The target was the metallothiol transferase FosB from Nocardia, and the binder was an antibody Fv with a heavy and a light chain. The site lay across helical stretches of FosB and their neighbouring loops, a surface rich in charged side chains.

Target sequence: MYIRMRIAYFSEVAVTIVLNHTIVPAADRHAAATFFADLLGLAVGGQIGPFAPVRVNDDLTLDFDDRVTVVPGHYGFLVDADTFDALLRRLARQPEVDFGSGVEHGWDRAINQLAGGRGVYVRAPDGHSYEFFTAAP

Starting Fv: VH: EVQLVQSGGGLVKPGGSLRLSCAASGITLSDNWMSWVRQAPGKGLEWVSVIFRSGYGDYADSVKGRFTISRDNSKNTLYLQMNSLRAEDTAVYYCARENIISRSSEFFDYWGQGTLVTVSS VL: DIQMTQSPSSLSASVGDRVTITCRASQSSGGPPNWYQQKPGKAPKLLIYATDKLESGVPSRFSGSGSETEFTLTISSLHPDDFATYYCQQDHLSSPLTFGQGTKVEIK

The predicted pose of the binder on its target:
Amino acid sequence: MYIRMRIAYFSEVAVTIVLNHTIVPAADRHAAATFFADLLGLAVGGQIGPFAPVRVNDDLTLDFDDRVTVVPGHYGFLVDADTFDALLRRLARQPEVDFGSGVEHGWDRAINQLAGGRGVYVRAPDGHSYEFFTAAP
Amino acid sequence: EVQLVQSGGGLVKPGGSLRLSCAASGITLSDNWMSWVRQAPGKGLEWVSVIFRSGYGDYADSVKGRFTISRDNSKNTLYLQMNSLRAEDTAVYYCARENIISRSSEFFDYWGQGTLVTVSS
Amino acid sequence: DIQMTQSPSSLSASVGDRVTITCRASQSSGGPPNWYQQKPGKAPKLLIYATDKLESGVPSRFSGSGSETEFTLTISSLHPDDFATYYCQQDHLSSPLTFGQGTKVEIK
Repeated sequence: MYIRMRIAYFSEVAVTIVLNHTIVPAADRHAAATFFADLLGLAVGGQIGPFAPVRVNDDLTLDFDDRVTVVPGHYGFLVDADTFDALLRRLARQPEVDFGSGVEHGWDRAINQLAGGRGVYVRAPDGHSYEFFTAAP
Repeated sequence: EVQLVQSGGGLVKPGGSLRLSCAASGITLSDNWMSWVRQAPGKGLEWVSVIFRSGYGDYADSVKGRFTISRDNSKNTLYLQMNSLRAEDTAVYYCARENIISRSSEFFDYWGQGTLVTVSS
Repeated sequence: DIQMTQSPSSLSASVGDRVTITCRASQSSGGPPNWYQQKPGKAPKLLIYATDKLESGVPSRFSGSGSETEFTLTISSLHPDDFATYYCQQDHLSSPLTFGQGTKVEIK
């Protein structure tokens, strides 16, 4: 009883790993934060220390930081269908924003249908690749 | 308090040009998507143009090549340059902020007072 | 192209009446619609965004509902201040955003 209760307790409570925040290198932290936030209809938070923060959800904040060298990274996000549809409408209205079905296909302004869902890659001005999908690959 | 104060309308002959202005306070135009929406006399609303944060502009097919949206960030003022005007461009023109801080929708939550443009021989 | 059609185009009603305005999109590919009120000589005013979300300062007698291609604005009990023209509006993927043609609500 005691051992089984303690095992169940540890299994229910102890094993939760959540990425709470990460730094996104930027040439201009406010411009980069705003570009990302606009894709998903998010707000840029007030500056917190050296960062322009974007709260992605209840658990994750992206901290855009312009004090570091920008090396292009890749950030993937699972989104619901309404968010994906709004993202596509926003991208379609902005011909100067590069997006595509996969990095290897160039920025072909198309989506993919991997894993039975929809997906898209967006090229940030700093060279980062933001990926959005309705079903995890 | 957000205010959008418009100016620059008037009477112009077909083929003429006019520039509309929309001076903003309470918001920074370069932080927002801004649109022009027009309403012909006795008619409904028609979207005309948007300027994105990047400064890139997009246009309704009916005005592409004739109208140019722009802004002056130092004056916090939005412009619509209208060239090659035609009778069908006669309308009240509104500037509006297109709010995009929503997971699924974009909507016009702040509007200017409107400026009448009349294109007549 | 995607069209939004409102019905009725106009209606007459009395203070206290329940009023329903319908907006129908020609395709189901658009985003959730918004609703605006406009009085003569004035700019439009946002009432409802994203189908059913009430804008700040808008009375609770206004409500929105619907899905896919058919959406409604309801005024549960008409007030003298509600005599105006109402427009629905939707963003689209493959065409410019569009407004309905408007519904004029007049005093009976």

All structures and effects on binding described here came from computer prediction, and none was measured in a lab. Residues are numbered sequentially along each chain, not by an antibody scheme.

In the starting model, heavy CDR-H3 stretched from target D38 to D80, R89, R90 and R93. CDR-H1 lay against target R90 and Q94, CDR-H2 reached D38 and E96, and light CDR-L3 met L88, R89 and R93. Each mutant was made from, and compared with, the best design so far, called the parent.

## Mutant 1: heavy 33 and light 93

Changing W to G at heavy position 33 and L to F at light position 93 was predicted to destabilize the complex severely. In the parent, heavy W33 in CDR-H1 rested against target R90 and Q94, and light L93 in CDR-L3 against L88 and R89. The mutant could not be placed reliably on the target, so its contacts were unknown. Glycine removes a broad aromatic surface and phenylalanine needs more room than leucine, so either could have been responsible. The parent stayed.

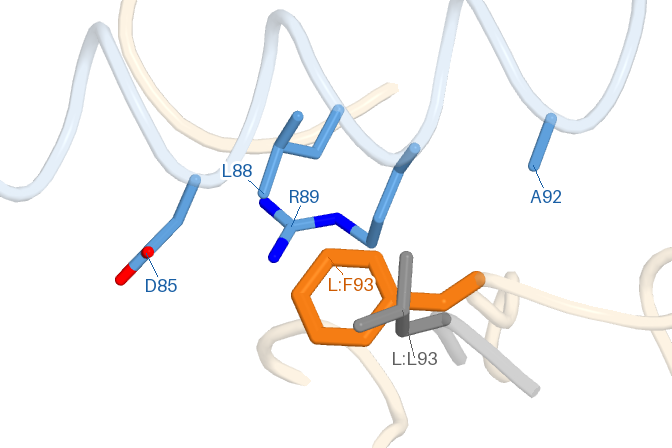
L to F at light position 93 near target D85, L88, R89 and A92, with the old side chain gray, the new one orange and target residues blue. Here and below, any dashes link polar atoms that lie close in one sampled model; the text follows the consensus of the predictions, so the two can differ.

## Mutant 2: heavy 101

With I to K at heavy position 101, the modelled interface improved. This CDR-H3 isoleucine had leaned on target A43, whereas the lysine formed a salt bridge with D38. Heavy E106 also gained a salt bridge to target R89, while heavy S102 lost its backbone hydrogen bond to G41. A flexible, positive side chain plausibly suited this acidic neighbourhood, though the shifts along the loop may also have contributed. This mutant became the parent.

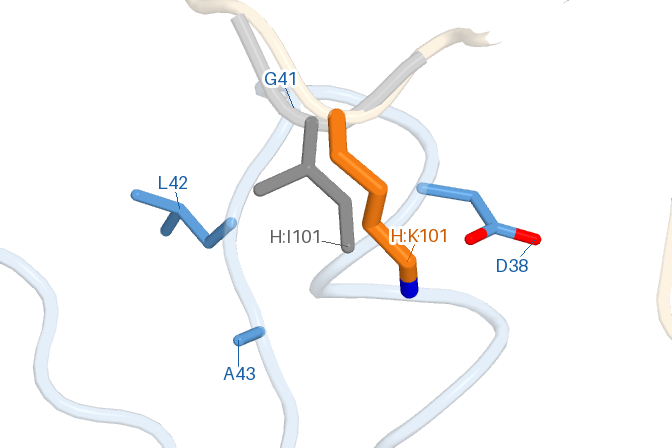
I to K at heavy position 101, with target D38, G41, L42 and A43.

## Mutant 3: heavy 53

The mutant with R to Y at heavy position 53 was expected to be a weaker binder. The CDR-H2 arginine had touched target T34 and paired with D38, and tyrosine kept only the T34 contact. The likely cost was losing a polar partner for D38, since the rigid ring did not bring its hydroxyl into a bond with that carboxylate. The change was dropped.

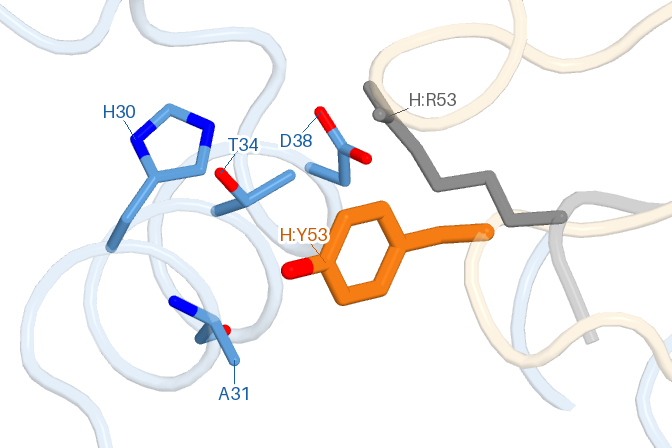
R to Y at heavy position 53, with target H30, A31, T34 and D38.

## Mutant 4: heavy 56 and light 30

Together, Y to I at heavy position 56 and G to K at light position 30 were expected to enhance affinity. In CDR-H2, the tyrosine had covered target P95 and E96, and the smaller isoleucine reached only E96. In CDR-L1, the glycine had made no lasting contact, but the lysine lay against target D85 and brought a backbone hydrogen bond with R89.

A positive side chain near D85 made chemical sense, although no salt bridge was modelled, and this mutant alone could not separate the two changes. Both were carried forward.

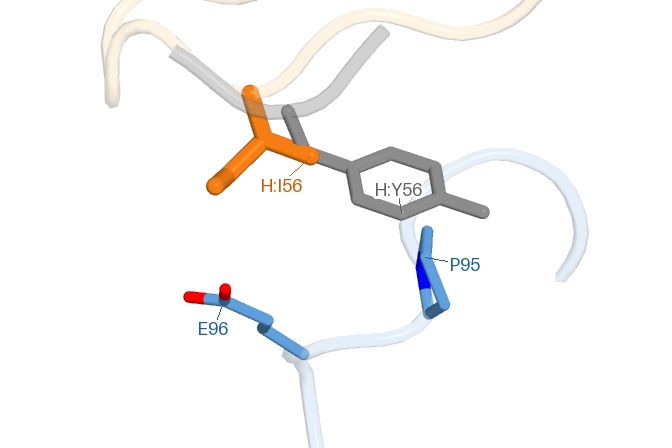
Y to I at heavy position 56, with target P95 and E96.

## Mutant 5: light 93 and 97

Predicted affinity was essentially unchanged by L to I at light position 93 plus L to N at light position 97, both in CDR-L3. Isoleucine sat against target L88 and R89 just as leucine had, and position 97 only grazed R93 with either residue. Light D91 picked up a contact with target R89. A similar hydrophobic side chain and a swap at the fringe apparently made little difference, and the parent was retained.

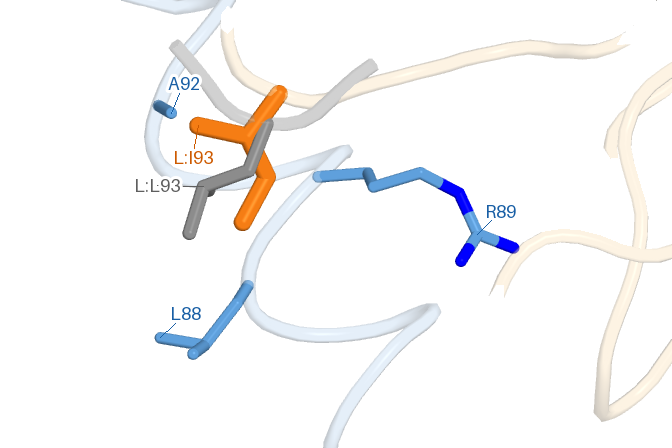
L to I at light position 93, with target L88, R89 and A92.

## Mutant 6: heavy 53 and light 91

Combining R to S at heavy position 53 with D to E at light position 91 was predicted to stabilize the complex. Serine gave up the arginine's contact with target T34 and replaced its salt bridge to D38 with a hydrogen bond. In CDR-L3, the longer glutamate kept the salt bridge to target R93. Elsewhere, heavy D31 gained a hydrogen bond to target H30, heavy W33 gained one to D38, and heavy E106 settled against R90.

Unlike tyrosine, serine still bonded to D38, and its small size may have let CDR-H1 approach. Neither change was tested alone, so the gain belonged to the pair. This mutant became the new parent.

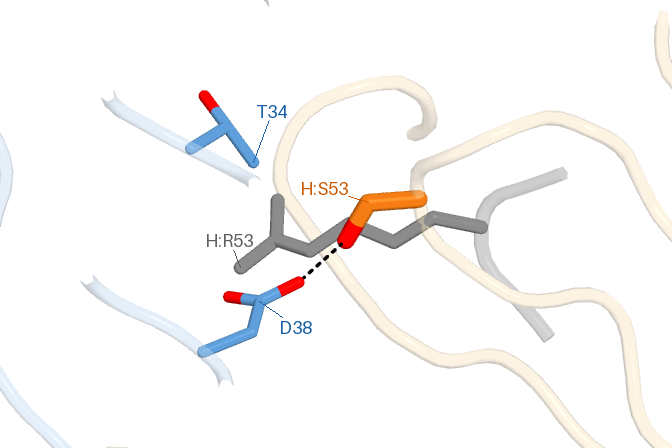
R to S at heavy position 53, with target T34 and D38.

## Mutant 7: heavy 102 and 103

The modelled interface deteriorated after S to P at heavy position 102 and R to S at heavy position 103. In CDR-H3, S102 had made a backbone hydrogen bond with target R90, whereas proline lay against G41. R103 had formed a salt bridge with target D80 and a hydrogen bond with T83, but serine merely touched D82.

The surrounding contacts shifted too. Heavy I100 moved from target D38 to G41, heavy K101 lost D38 and heavy S104 lost D82, while heavy D31 and W33 gained close contacts with H30 and D38. Proline's constrained backbone, the missing charge or both could have been the cause. Neither change was kept.

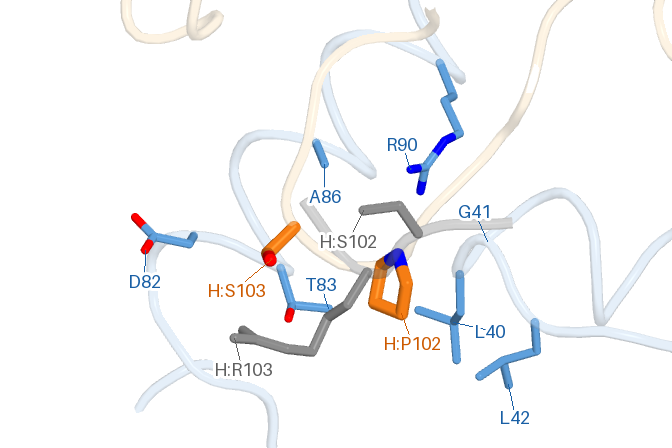
S to P at heavy position 102 and R to S at heavy position 103, with the old binder laid onto the new pose near target G41, D82, T83 and R90.

## Mutant 8: light 31

G to S at light position 31 left the predicted stability about where it was. The CDR-L1 glycine had only brushed target R89, and serine made fuller contact. Meanwhile, heavy K101 lost its salt bridge to target D38, and heavy E106 no longer lay as closely against R90. These differences either cancelled out or mattered little, and the parent stayed.

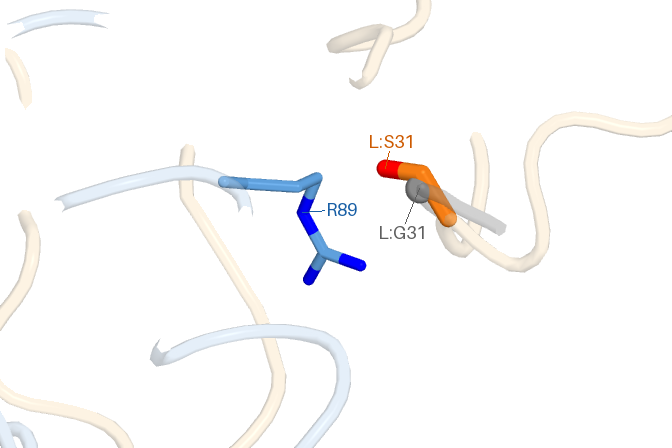
G to S at light position 31, with target R89.

## Mutant 9: heavy 103 and light 32

A weaker binder was expected from R to S at heavy position 103 combined with P to D at light position 32. Serine again lost the arginine's bonds to target D80 and T83, making only glancing contacts with nearby residues. The CDR-L1 proline had skimmed target R89, but aspartate found no stable partner despite its complementary charge. Heavy D58 gained a contact with target P95.

Removal of heavy R103 was the feature shared with mutant 7, although losing the proline could also have loosened CDR-L1. Both changes were discarded.

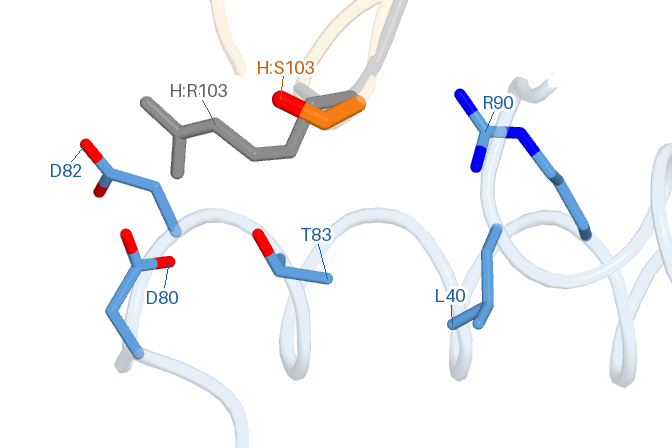
R to S at heavy position 103, with target L40, D80, D82, T83 and R90.

## Mutant 10: light 31 and 91

The mutant carrying G to D at light position 31 and E to Y at light position 91 was expected to bind about as well as the parent. Aspartate turned a marginal contact with target R89 into a salt bridge. Tyrosine gave up the glutamate's salt bridge with R93 but still lay against that arginine. Heavy D58 also reached target P95, and heavy I100 made a backbone hydrogen bond with R90. The new charge pair may have offset the lost one, or an aromatic ring may have been an adequate neighbour for R93. The parent was kept.

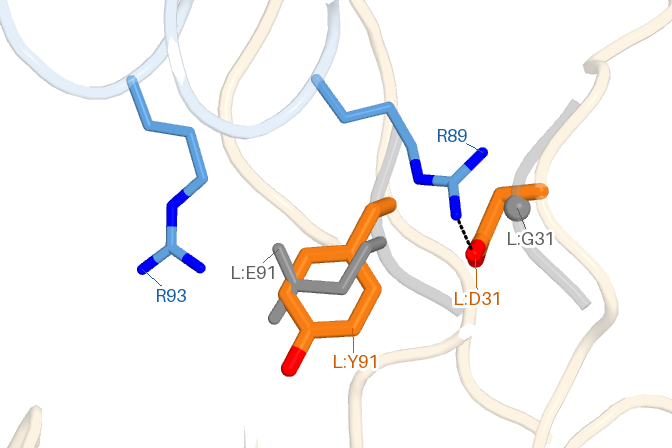
E to Y at light position 91 and G to D at light position 31, with target R89 and R93.

## Mutant 11: heavy 100

With I to V at heavy position 100, the modelled interface held steady. Both branched side chains rested against target D38 from CDR-H3, so the extra carbon of isoleucine seemed dispensable. The salt bridge from heavy K101 to D38 disappeared again without a clear penalty, suggesting that this bond alone did not explain the gain in mutant 2. Valine was not adopted.

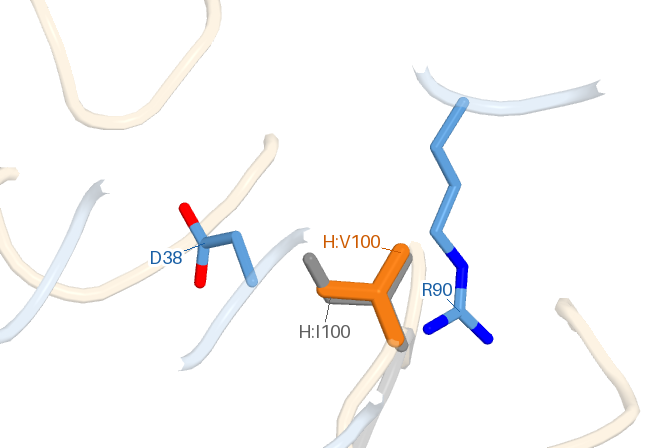
I to V at heavy position 100, with target D38 and R90.

## Mutant 12: heavy 56

Reverting I to Y at heavy position 56 had no clear effect on predicted affinity. Either residue touched target E96, and heavy K101 once more let go of D38. Because tyrosine and isoleucine performed alike here, light K30 was the likelier source of the gain in mutant 4, although the background had changed since then. The parent kept its isoleucine.

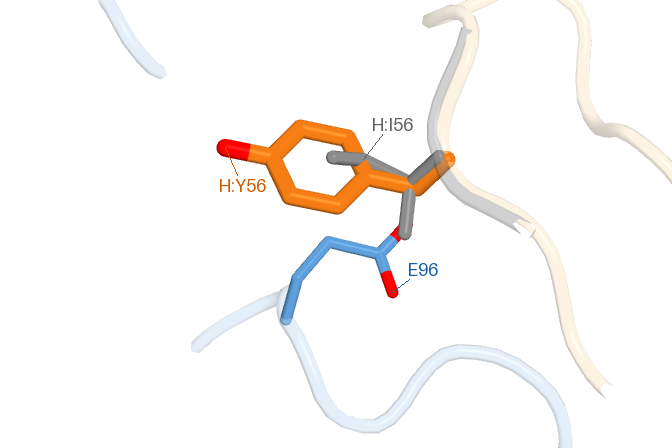
I to Y at heavy position 56, with target E96.

## Mutant 13: heavy 52 and 104

F to I at heavy position 52, together with S to R at heavy position 104, was expected to reduce affinity sharply. The CDR-H2 phenylalanine had spanned target R93 and Q94, and isoleucine reached only Q94. In CDR-H3, arginine kept the serine's contact with target D82 and backbone hydrogen bond with R89, and added a salt bridge to D80. Heavy I100 gained a backbone bond with target R90, while heavy K101 lost D38.

The contacts did not readily explain so large a drop. Taking the ring away from target R93 and crowding another arginine beside heavy R103 were both possible causes. The parent stayed.

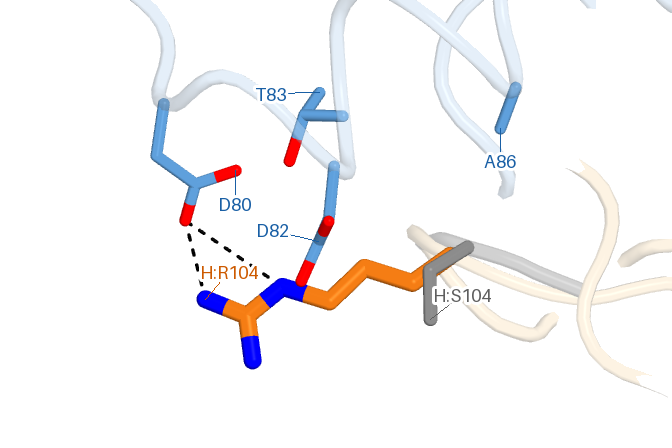
S to R at heavy position 104, with target D80, D82, T83 and A86.

## Mutant 14: heavy 103

On its own, R to Y at heavy position 103 was predicted to destabilize the complex. Tyrosine lay against target L42 instead of bonding with D80 and T83. Heavy I100 gained a backbone hydrogen bond with target R90, and heavy E106 loosened its contact with that residue. This single change supported what mutants 7 and 9 had suggested, that the arginine's charge and hydrogen bonding mattered here and that bulk was no substitute. It was not kept.

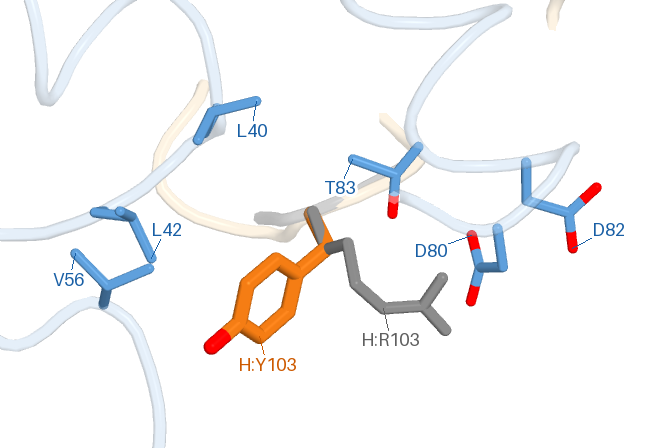
R to Y at heavy position 103, with target L42, D80, D82 and T83.

## The resulting design

Mutant 6 was the best overall, with a confidently modelled interface, and was expected to be a much stronger binder than the starting Fv. It carried heavy S53, I56 and K101, and light K30 and E91.

Final Fv: VH: EVQLVQSGGGLVKPGGSLRLSCAASGITLSDNWMSWVRQAPGKGLEWVSVIFSSGIGDYADSVKGRFTISRDNSKNTLYLQMNSLRAEDTAVYYCARENIKSRSSEFFDYWGQGTLVTVSS VL: DIQMTQSPSSLSASVGDRVTITCRASQSSKGPPNWYQQKPGKAPKLLIYATDKLESGVPSRFSGSGSETEFTLTISSLHPDDFATYYCQQEHLSSPLTFGQGTKVEIK

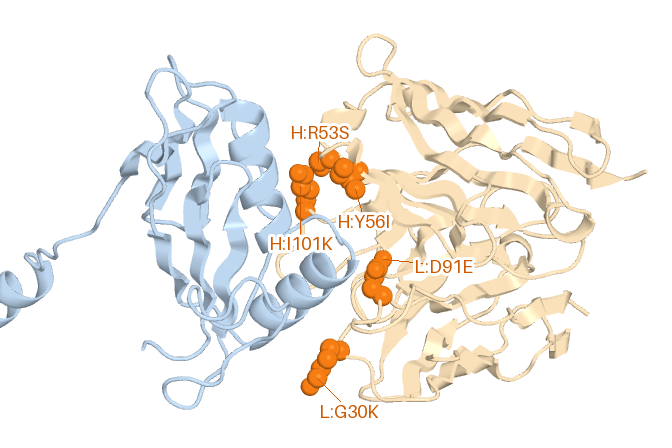
The whole final complex, with the target pale blue, the binder pale orange and side chains that differ from the start as orange spheres.

## What this target wanted

The predictions favored matching the site's separate charged patches. On the acidic side, that meant arginine at heavy 103 for target D80 and T83, lysine at heavy 101 near D38, a side chain able to bond with D38 at heavy 53, and probably lysine at light 30 beside D85. The basic helix bearing target R89, R90 and R93 was met by heavy E98, heavy E106, light E91 and the CDR-H3 backbone, though light 91 accepted tyrosine when paired with light D31.

The models also favored keeping aromatic heavy W33 and F52 against target R93 and Q94, with the caveat that each was only replaced alongside another change. Heavy 56 and 100 and light 31, 93 and 97 tolerated modest substitutions without benefit.

The clearest things to avoid were tyrosine at heavy 53 and loss of arginine at heavy 103. Glycine at heavy 33, isoleucine at heavy 52, proline at heavy 102, arginine at heavy 104, aspartate at light 32 and phenylalanine at light 93 all remained suspect from paired changes. An added salt bridge was not enough by itself to predict a stronger binder.